Researcher: The target is the cell division protein FtsQ/DivIB C-terminal domain-containing protein from unclassified Hydrogenophilales: MVVSLVEQVPVARWNDNALVNGEGGVFVAAASGALPRLSGPEESSAEVVAAYQRYQTALKPLDMNIAELRLSPRRAWWIRLDNGMELALGRQQTDARLARFVLFYPRLLSAQAVTHIAPVKALGSAMAEGGILKPAAPIIPLSVDLRYADGFAVRMPNGVSPFKPSTS

The starting minibinder is: DLPDEITEEDLKRLGDAVIYEKDGLSYLLDIDKDKPYLIRQYDKNGNPVSNPETITKKEASSFIRRKLRDRAKRED

Co-folded model of the target and the binder:
Amino acid sequence: MVVSLVEQVPVARWNDNALVNGEGGVFVAAASGALPRLSGPEESSAEVVAAYQRYQTALKPLDMNIAELRLSPRRAWWIRLDNGMELALGRQQTDARLARFVLFYPRLLSAQAVTHIAPVKALGSAMAEGGILKPAAPIIPLSVDLRYADGFAVRMPNGVSPFKPSTS
Amino acid sequence: DLPDEITEEDLKRLGDAVIYEKDGLSYLLDIDKDKPYLIRQYDKNGNPVSNPETITKKEASSFIRRKLRDRAKRED
């Protein structure tokens, strides 16, 4: 009988006390401090690793990294990004739902930037319409629910509007 | 069928804003129950075509009711 050795190079943490390699092989070893967390039913490790790789590639245009990817026992997908934002992908068409998030999320950022443009000459440090003087830093949503056919819903920190970012 | 009237509890469950796509355009709807509802339209390239504009609660409810119906059908 030929035994093939699989290199134990972790790509992520798996559930509570394990690591997972790029093929979905689960093993126990000392944890690295820089790995994302993947979780799901024990038999699903290869599926979750494959999804992690696909979803991380999909998020590349936004320069966002997955800190946590979860597959629930009822097989719903959930992401926490390294900026703290949480994404609910659900069970169906998750690649398309994530692509919609990537395509439309910049519109949320654009809305905040336009709101904070200040006039230069008339007011010294006041806001300007249509100019680029002093754009405010974007406010990151707490969560995004992607489980819709035609869009997504956003929850902002402390009831902050995407059109009226918080000053506090 | 979905209810004819959207309650404050329904709005609270949706969150603070909704991105909605229709006919090649997208809309950002601000759901701030303490202030007038705001909406902005975007073109196909993601550029805003207007400043945020006030809409009535009835108009906002039409968008929100559609989203609630879609979510109920998905069973996620």
């Amino acid at each position: 009988m030929v035994v093939s050795l699989v290199e134990q190079v972790p790509v992520a943490r798996w559930n509570d006390n394990a690591l997972v390699n790029g093929e979905g092989g689960v093993f126990v070893a000392a944890a690295s401090g820089a790995l994302p967390r993947l979780s799901g039913p024990e038999e699903s490790s290869a599926e979750v690793v494959a999804a992690y790789q696909r979803y991380q590639t999909a998020l590349k245009p936004l320069d966002m990294n997955i800190a946590e990817l979860r597959l629930s026992p009822r097989r719903a997908w959930w992401i926490r990004l390294d900026n703290g934002m949480e994404l609910a992908l659900g069970r169906q068409q998750t690649d398309a739902r994530l692509a919609r998030f990537v395509l439309f999320y910049p519109r949320l950022l654009s809305a905040q930037a336009v709101t904070h443009i200040a006039p230069v000459k008339a007011l010294g440090s006041a806001m300007a319409e249509g100019g680029i003087l002093k754009p405010a830093a974007p406010i990151i949503p707490l969560s995004v629910d992607l489980r819709y056919a035609d869009g997504f819903a956003v929850r902002m920190p402390n009831g902050v509007s995407p059109f009226k970012p918080s000053t506090s | 069928d979905l209810p004819d009237e959207i309650t404050e509890e329904d709005l609270k469950r949706l969150g603070d804003a909704v991105i909605y796509e229709k006919d090649g355009l997208s809309y950002l709807l601000d759901i701030d129950k303490d202030k007038p509802y705001l909406i902005r339209q975007y073109d196909k390239n993601g550029n805003p075509v207007s400043n945020p504009e006030t809409i009535t609660k009835k108009e906002a409810s039409s968008f929100i009711r559609r989203k609630l119906r879609d979510r109920a059908k998905r069973e996620d």

Where do they meet?

Modeller: The binder's first strand pairs with target D150 to V154, its sheet covers target F104, L108 and F163, and its helices flank target Y148. Residues numbered above 76 belong to the target. All structures and binding outcomes here are computed, not measured.

Researcher: What about G15W, at a loop glycine grazing target V154 and R155?

Modeller: It is predicted to destabilize the complex, and no reliable pose emerges. Tryptophan may be too bulky here.

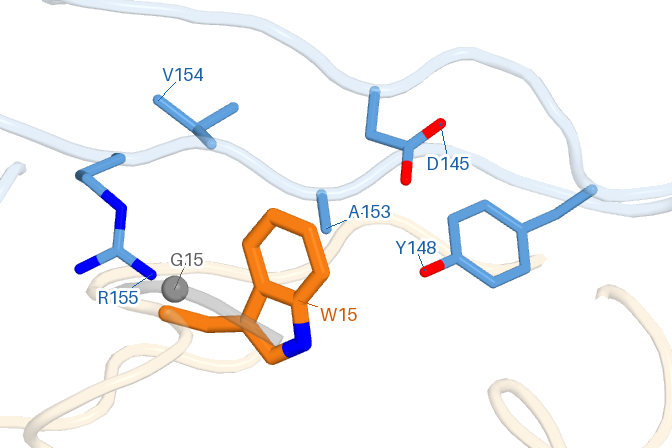
G15W near target V154 and R155, with the old side chain gray, the new orange and target residues blue. These views use one predicted model apiece and draw its polar contacts as dashes; a bond that most other predictions lack is treated as absent in the text.

Researcher: And D16N? This first-strand aspartate pairs with V154, rests against R155 and M156, and hydrogen-bonds to M156's backbone.

Modeller: This candidate is predicted to stabilize the complex and becomes the current lead. Asparagine keeps the hydrogen bonds and adds one to V160's backbone, probably because its amide can donate to carbonyls, unlike a carboxylate.

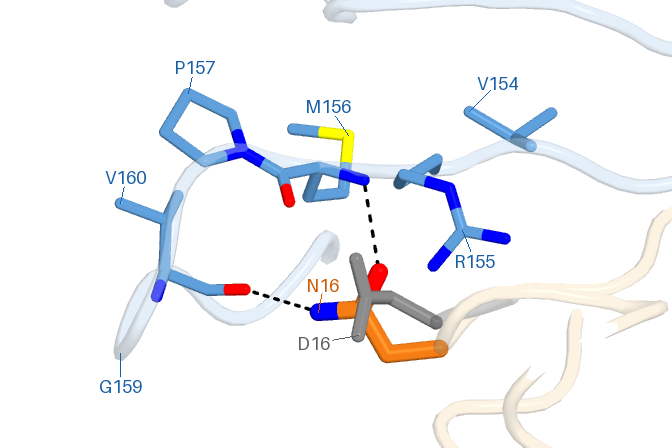
D16N beside target V154, M156 and V160.

Researcher: E53K reverses a loop charge with no steady target contact.

Modeller: Predicted stability hardly moves. Lysine also stays clear, though binder N16 loses its M156 contacts and Y20 meets D150.

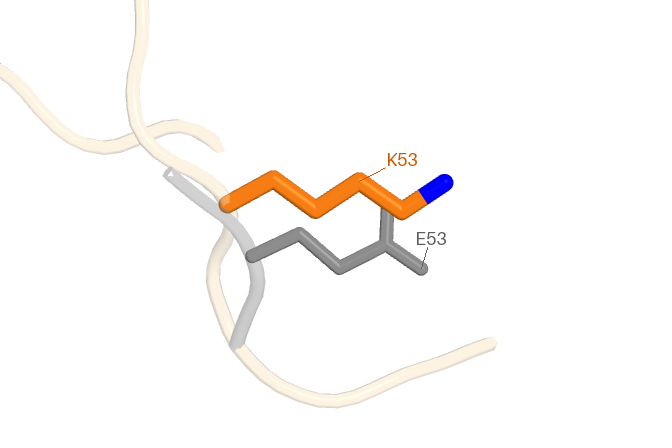
E53K, with no target residue close enough to draw.

Researcher: Consider K12L/L38V. First-helix K12 hydrogen-bonds to R155 through its backbone, and third-strand L38 leans on F163.

Modeller: The pair is predicted to destabilize the complex greatly, leaving no trustworthy pose. Valine may fall short of F163, but either replacement could be responsible.

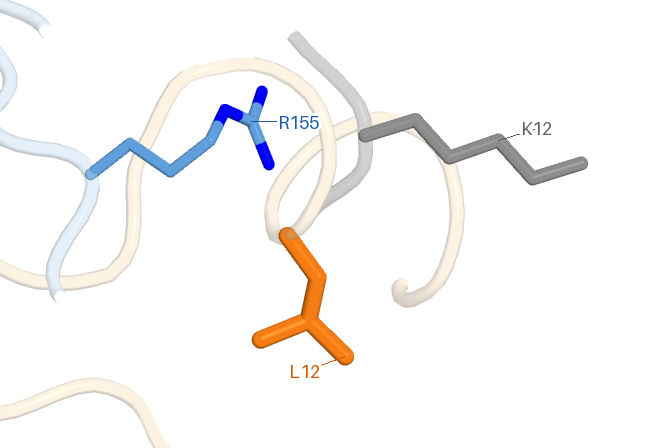
K12L near target R155, with the variant laid onto the earlier pose.

Researcher: In K67L/K73R, second-helix K67 starts salt-bridged to D150, while loop K73 has no lasting contact.

Modeller: Together they are predicted to stabilize the complex, and both enter the current lead. L67 settles against Y148 and G151, binder Y20 meets D150, and R73 stays free. Nonpolar packing plausibly outweighs the salt bridge, though neither replacement is isolated.

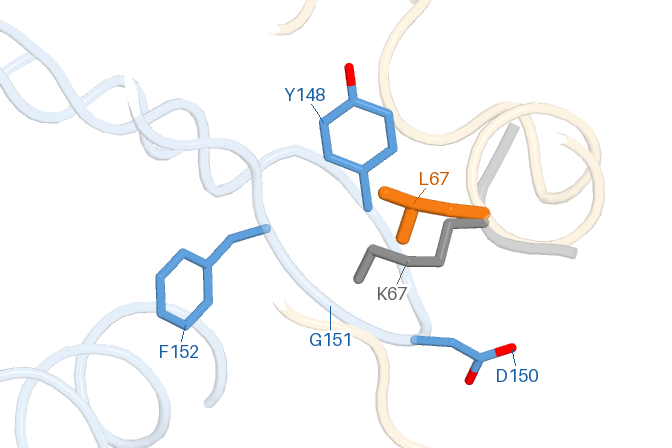
K67L beside target Y148, D150 and G151.

Researcher: What does R13P do, where the first helix brushes R155?

Modeller: The complex is predicted to be about as stable. Proline only skims Y148 and A153, so the position seems peripheral.

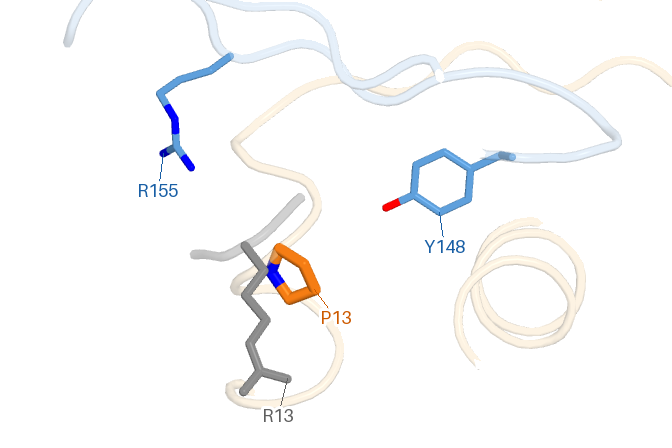
R13P near target Y148 and R155.

Researcher: N47Q lengthens a loop residue lacking steady target contact.

Modeller: The prediction is essentially level. Glutamine finds no partner either, although binder D30 loses its hydrogen bond to S161.

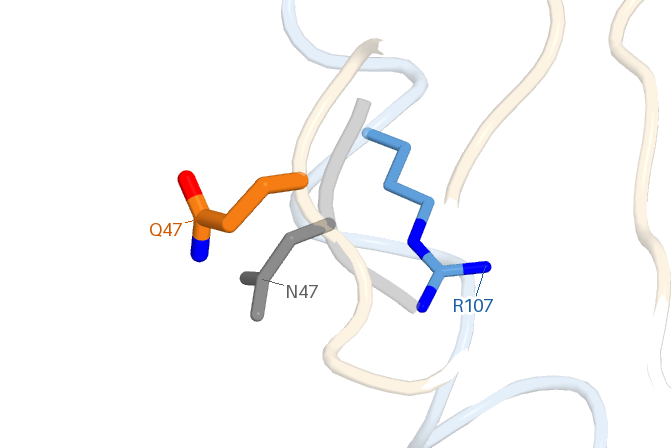
N47Q near target R107.

Researcher: How about D30F? The second-strand aspartate hydrogen-bonds to S161 and touches P162 and F163.

Modeller: It is predicted to destabilize the complex. The ring lies along V160 through F163 without that hydrogen bond. Broader contact apparently cannot replace the carboxylate.

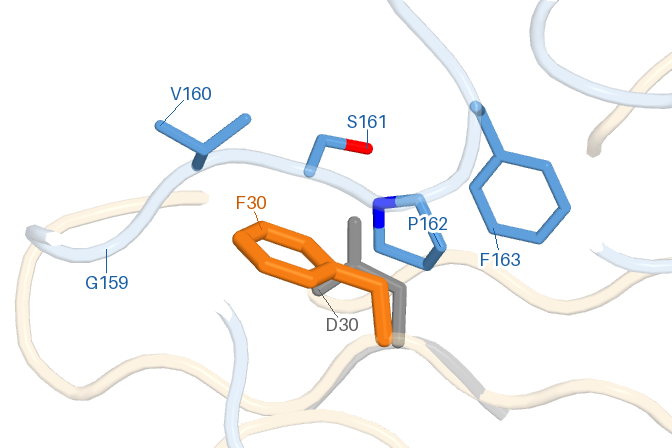
D30F along target V160 through F163.

Researcher: Take E21S. This first-strand glutamate touches F104, salt-bridges R100 and pairs with D150's backbone.

Modeller: Predicted stability is much the same. Serine loses R100 but keeps F104 and the pairing, suggesting the salt bridge is dispensable.

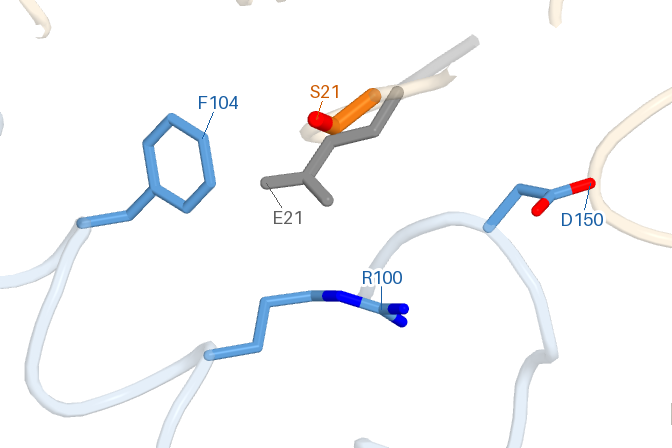
E21S beside target R100, F104 and D150.

Researcher: N16A/D30F changes the asparagine bonded to V154, M156 and V160, and the aspartate beside S161 through F163.

Modeller: This is predicted to destabilize the complex severely, with no dependable pose. D30F alone costs less, so losing the amide probably adds to the damage.

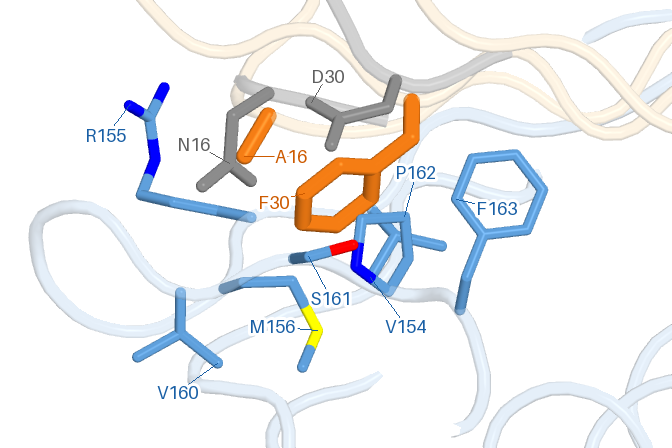
N16A/D30F near target M156, V160 and F163, with the variant laid onto the earlier pose.

Researcher: And K33P/Y42F? Loop K33 has no steady partner, and third-strand Y42 touches F104 and R107.

Modeller: No real change in stability is predicted. P33 stays free, F42 keeps only R107, and binder R66 salt-bridges D150. The hydroxyl seems optional, unless the effects cancel.

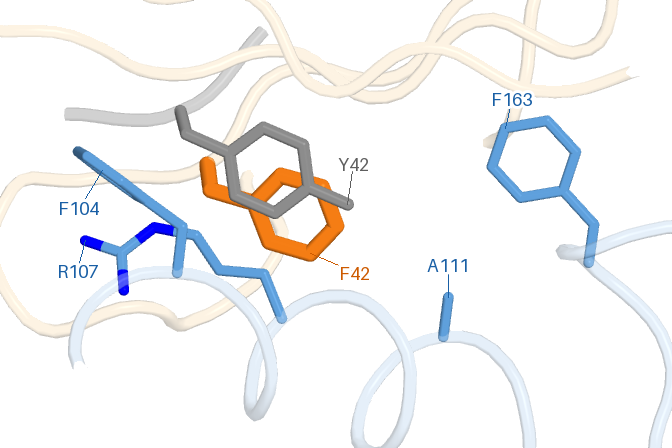
Y42F beside target F104 and R107.

Researcher: G15N puts an amide where glycine skims V154 and R155.

Modeller: The replacement is predicted to destabilize the complex. Asparagine touches R155, but the binder loses its K12–R155, L14–A153 and N16–V154 contacts. A side chain here may disturb the backbone entering the strand.

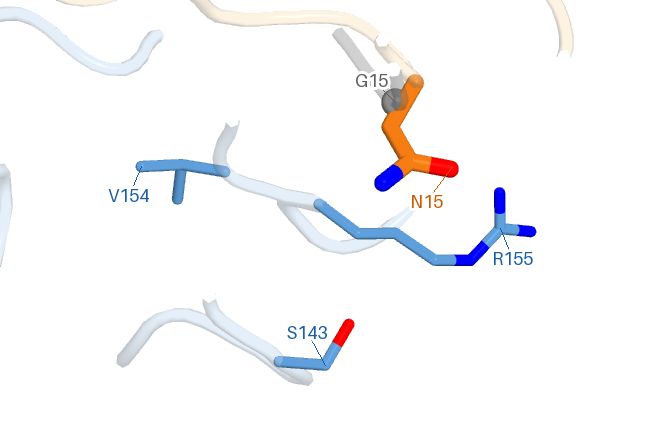
G15N beside target V154 and R155.

Researcher: What of K33L, at that loop lysine without a steady partner?

Modeller: It is predicted to destabilize the complex. Leucine makes no stable contact, while binder R66 salt-bridges D150 and R74 nears the like-charged R97. These shifts offer no clear explanation.

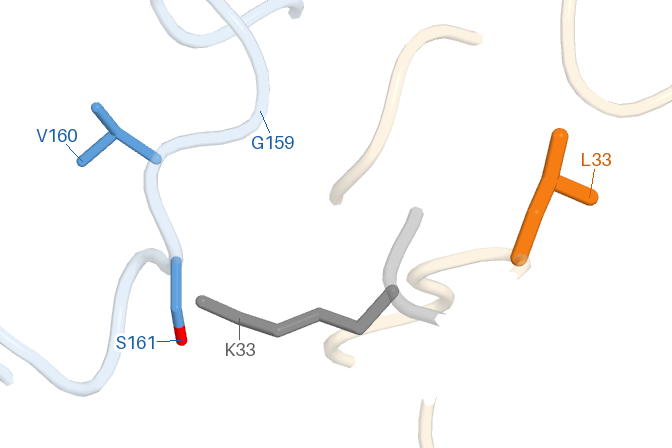
K33L near target G159, V160 and S161.

Researcher: R73D reverses the charge of a loop arginine with no regular contact.

Modeller: Stability is predicted to hold roughly steady. Aspartate hydrogen-bonds to R91's backbone and salt-bridges R97, but such exposed contacts may add little.

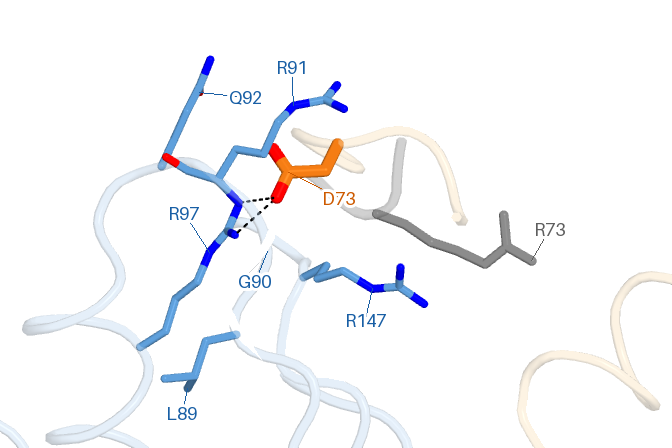
R73D near target R91 and R97, with the old binder laid onto the new pose.

Researcher: How does R40Q fare, where a third-strand arginine rests on F163?

Modeller: It is predicted to stabilize the complex and joins the current lead. Glutamine still touches F163, while binder D30 loses its S161 hydrogen bond. A neutral side chain may be easier to bury here, though the contacts don't establish that.

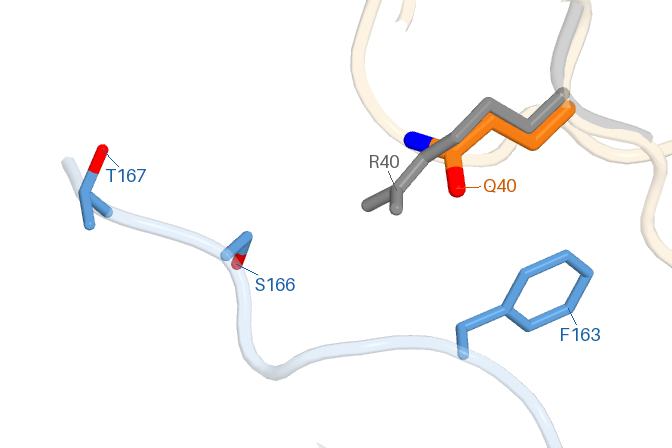
R40Q beside target F163.

Researcher: D30N neutralizes the aspartate now touching just P162 and F163.

Modeller: This is predicted to destabilize the complex. Asparagine keeps both contacts, but others shift, with the binder losing E21–R100, Y42–F104 and L67–D150. Since phenylalanine also does worse, the charge may matter.

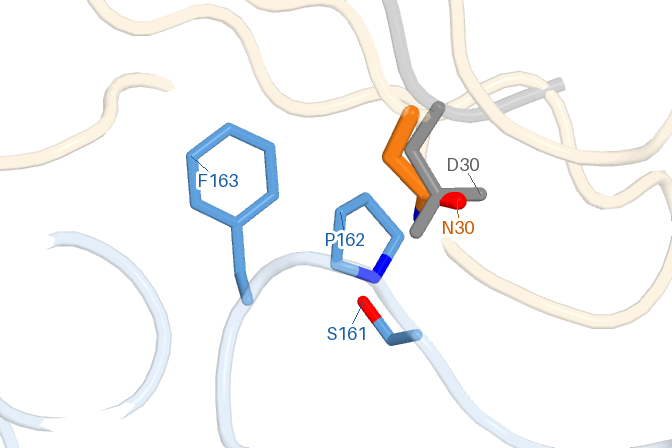
D30N beside target P162 and F163.

Researcher: And D34K, at a loop position without persistent contact?

Modeller: The predicted effect is negligible. Lysine likewise stays off the target, which probably explains the tolerance.

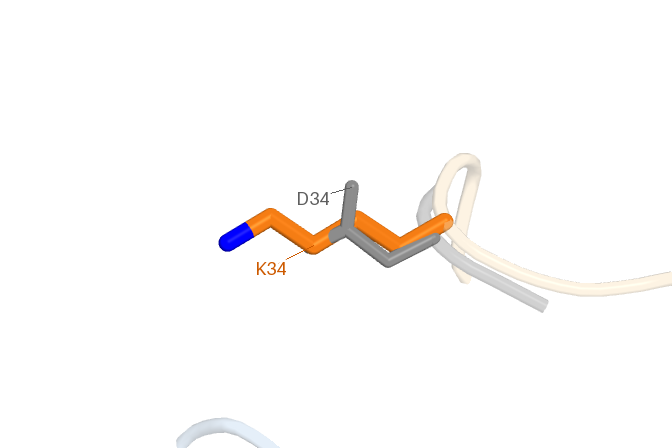
D34K, with no target residue near enough to show.

Researcher: G15D places an acid where glycine lightly touches V154 and R155.

Modeller: It is predicted to destabilize the complex sharply. Aspartate salt-bridges R155, yet the binder loses K12–R155, L14–A153 and S26–R107. With tryptophan and asparagine also unfavorable, this loop likely needs glycine's small size or backbone freedom.

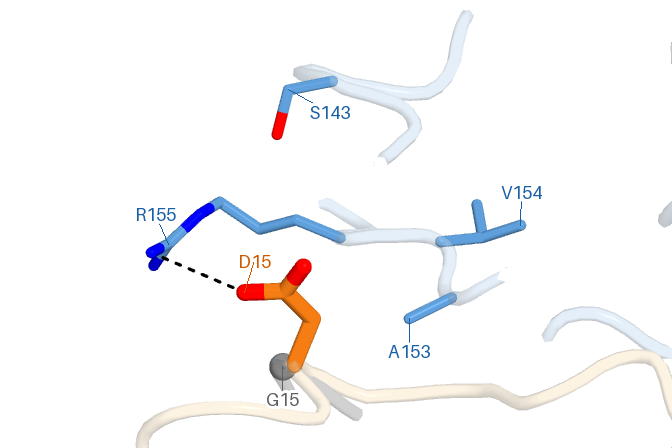
G15D beside target V154 and R155.

Researcher: Which design comes out best?

Modeller: The one carrying D16N/R40Q/K67L/K73R, predicted to form a far more stable complex than the start, with a confidently modelled interface: DLPDEITEEDLKRLGNAVIYEKDGLSYLLDIDKDKPYLIQQYDKNGNPVSNPETITKKEASSFIRRLLRDRARRED

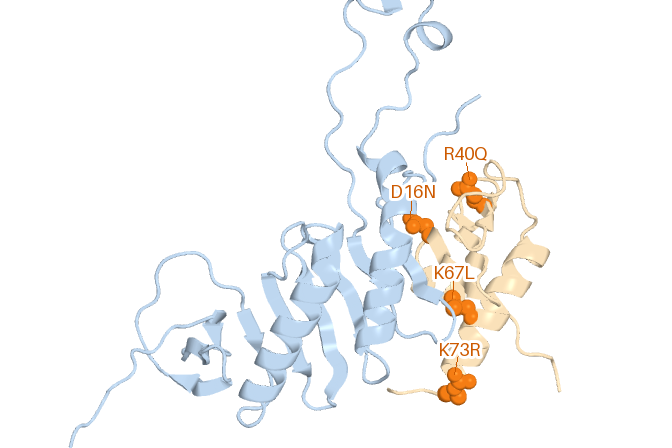
The whole final complex, with the target pale blue, the binder pale orange and changed side chains as orange spheres.

Researcher: What does this target want from a binder?

Modeller: The predictions favor a strand whose positions 16, 17, 19 and 21 pair with target V154, F152 and D150, preceded by glycine at 15. Asparagine suits 16, facing the backbone around M156.

Binder I19, L28, L38 and Y42 supply nonpolar cover across target F104, L108, P162 and F163. Beside them, the predictions prefer glutamine to arginine at 40, and aspartate at 30. Binder L14 and L67, the latter introduced with K73R, cover target Y148, while R71 salt-bridges target D145.

They disfavor side chains at 15, phenylalanine or asparagine at 30, leucine at 33, and the K12L/L38V and N16A/D30F pairs. An added salt bridge is not enough to improve predicted binding, especially when backbone hydrogen bonds are lost.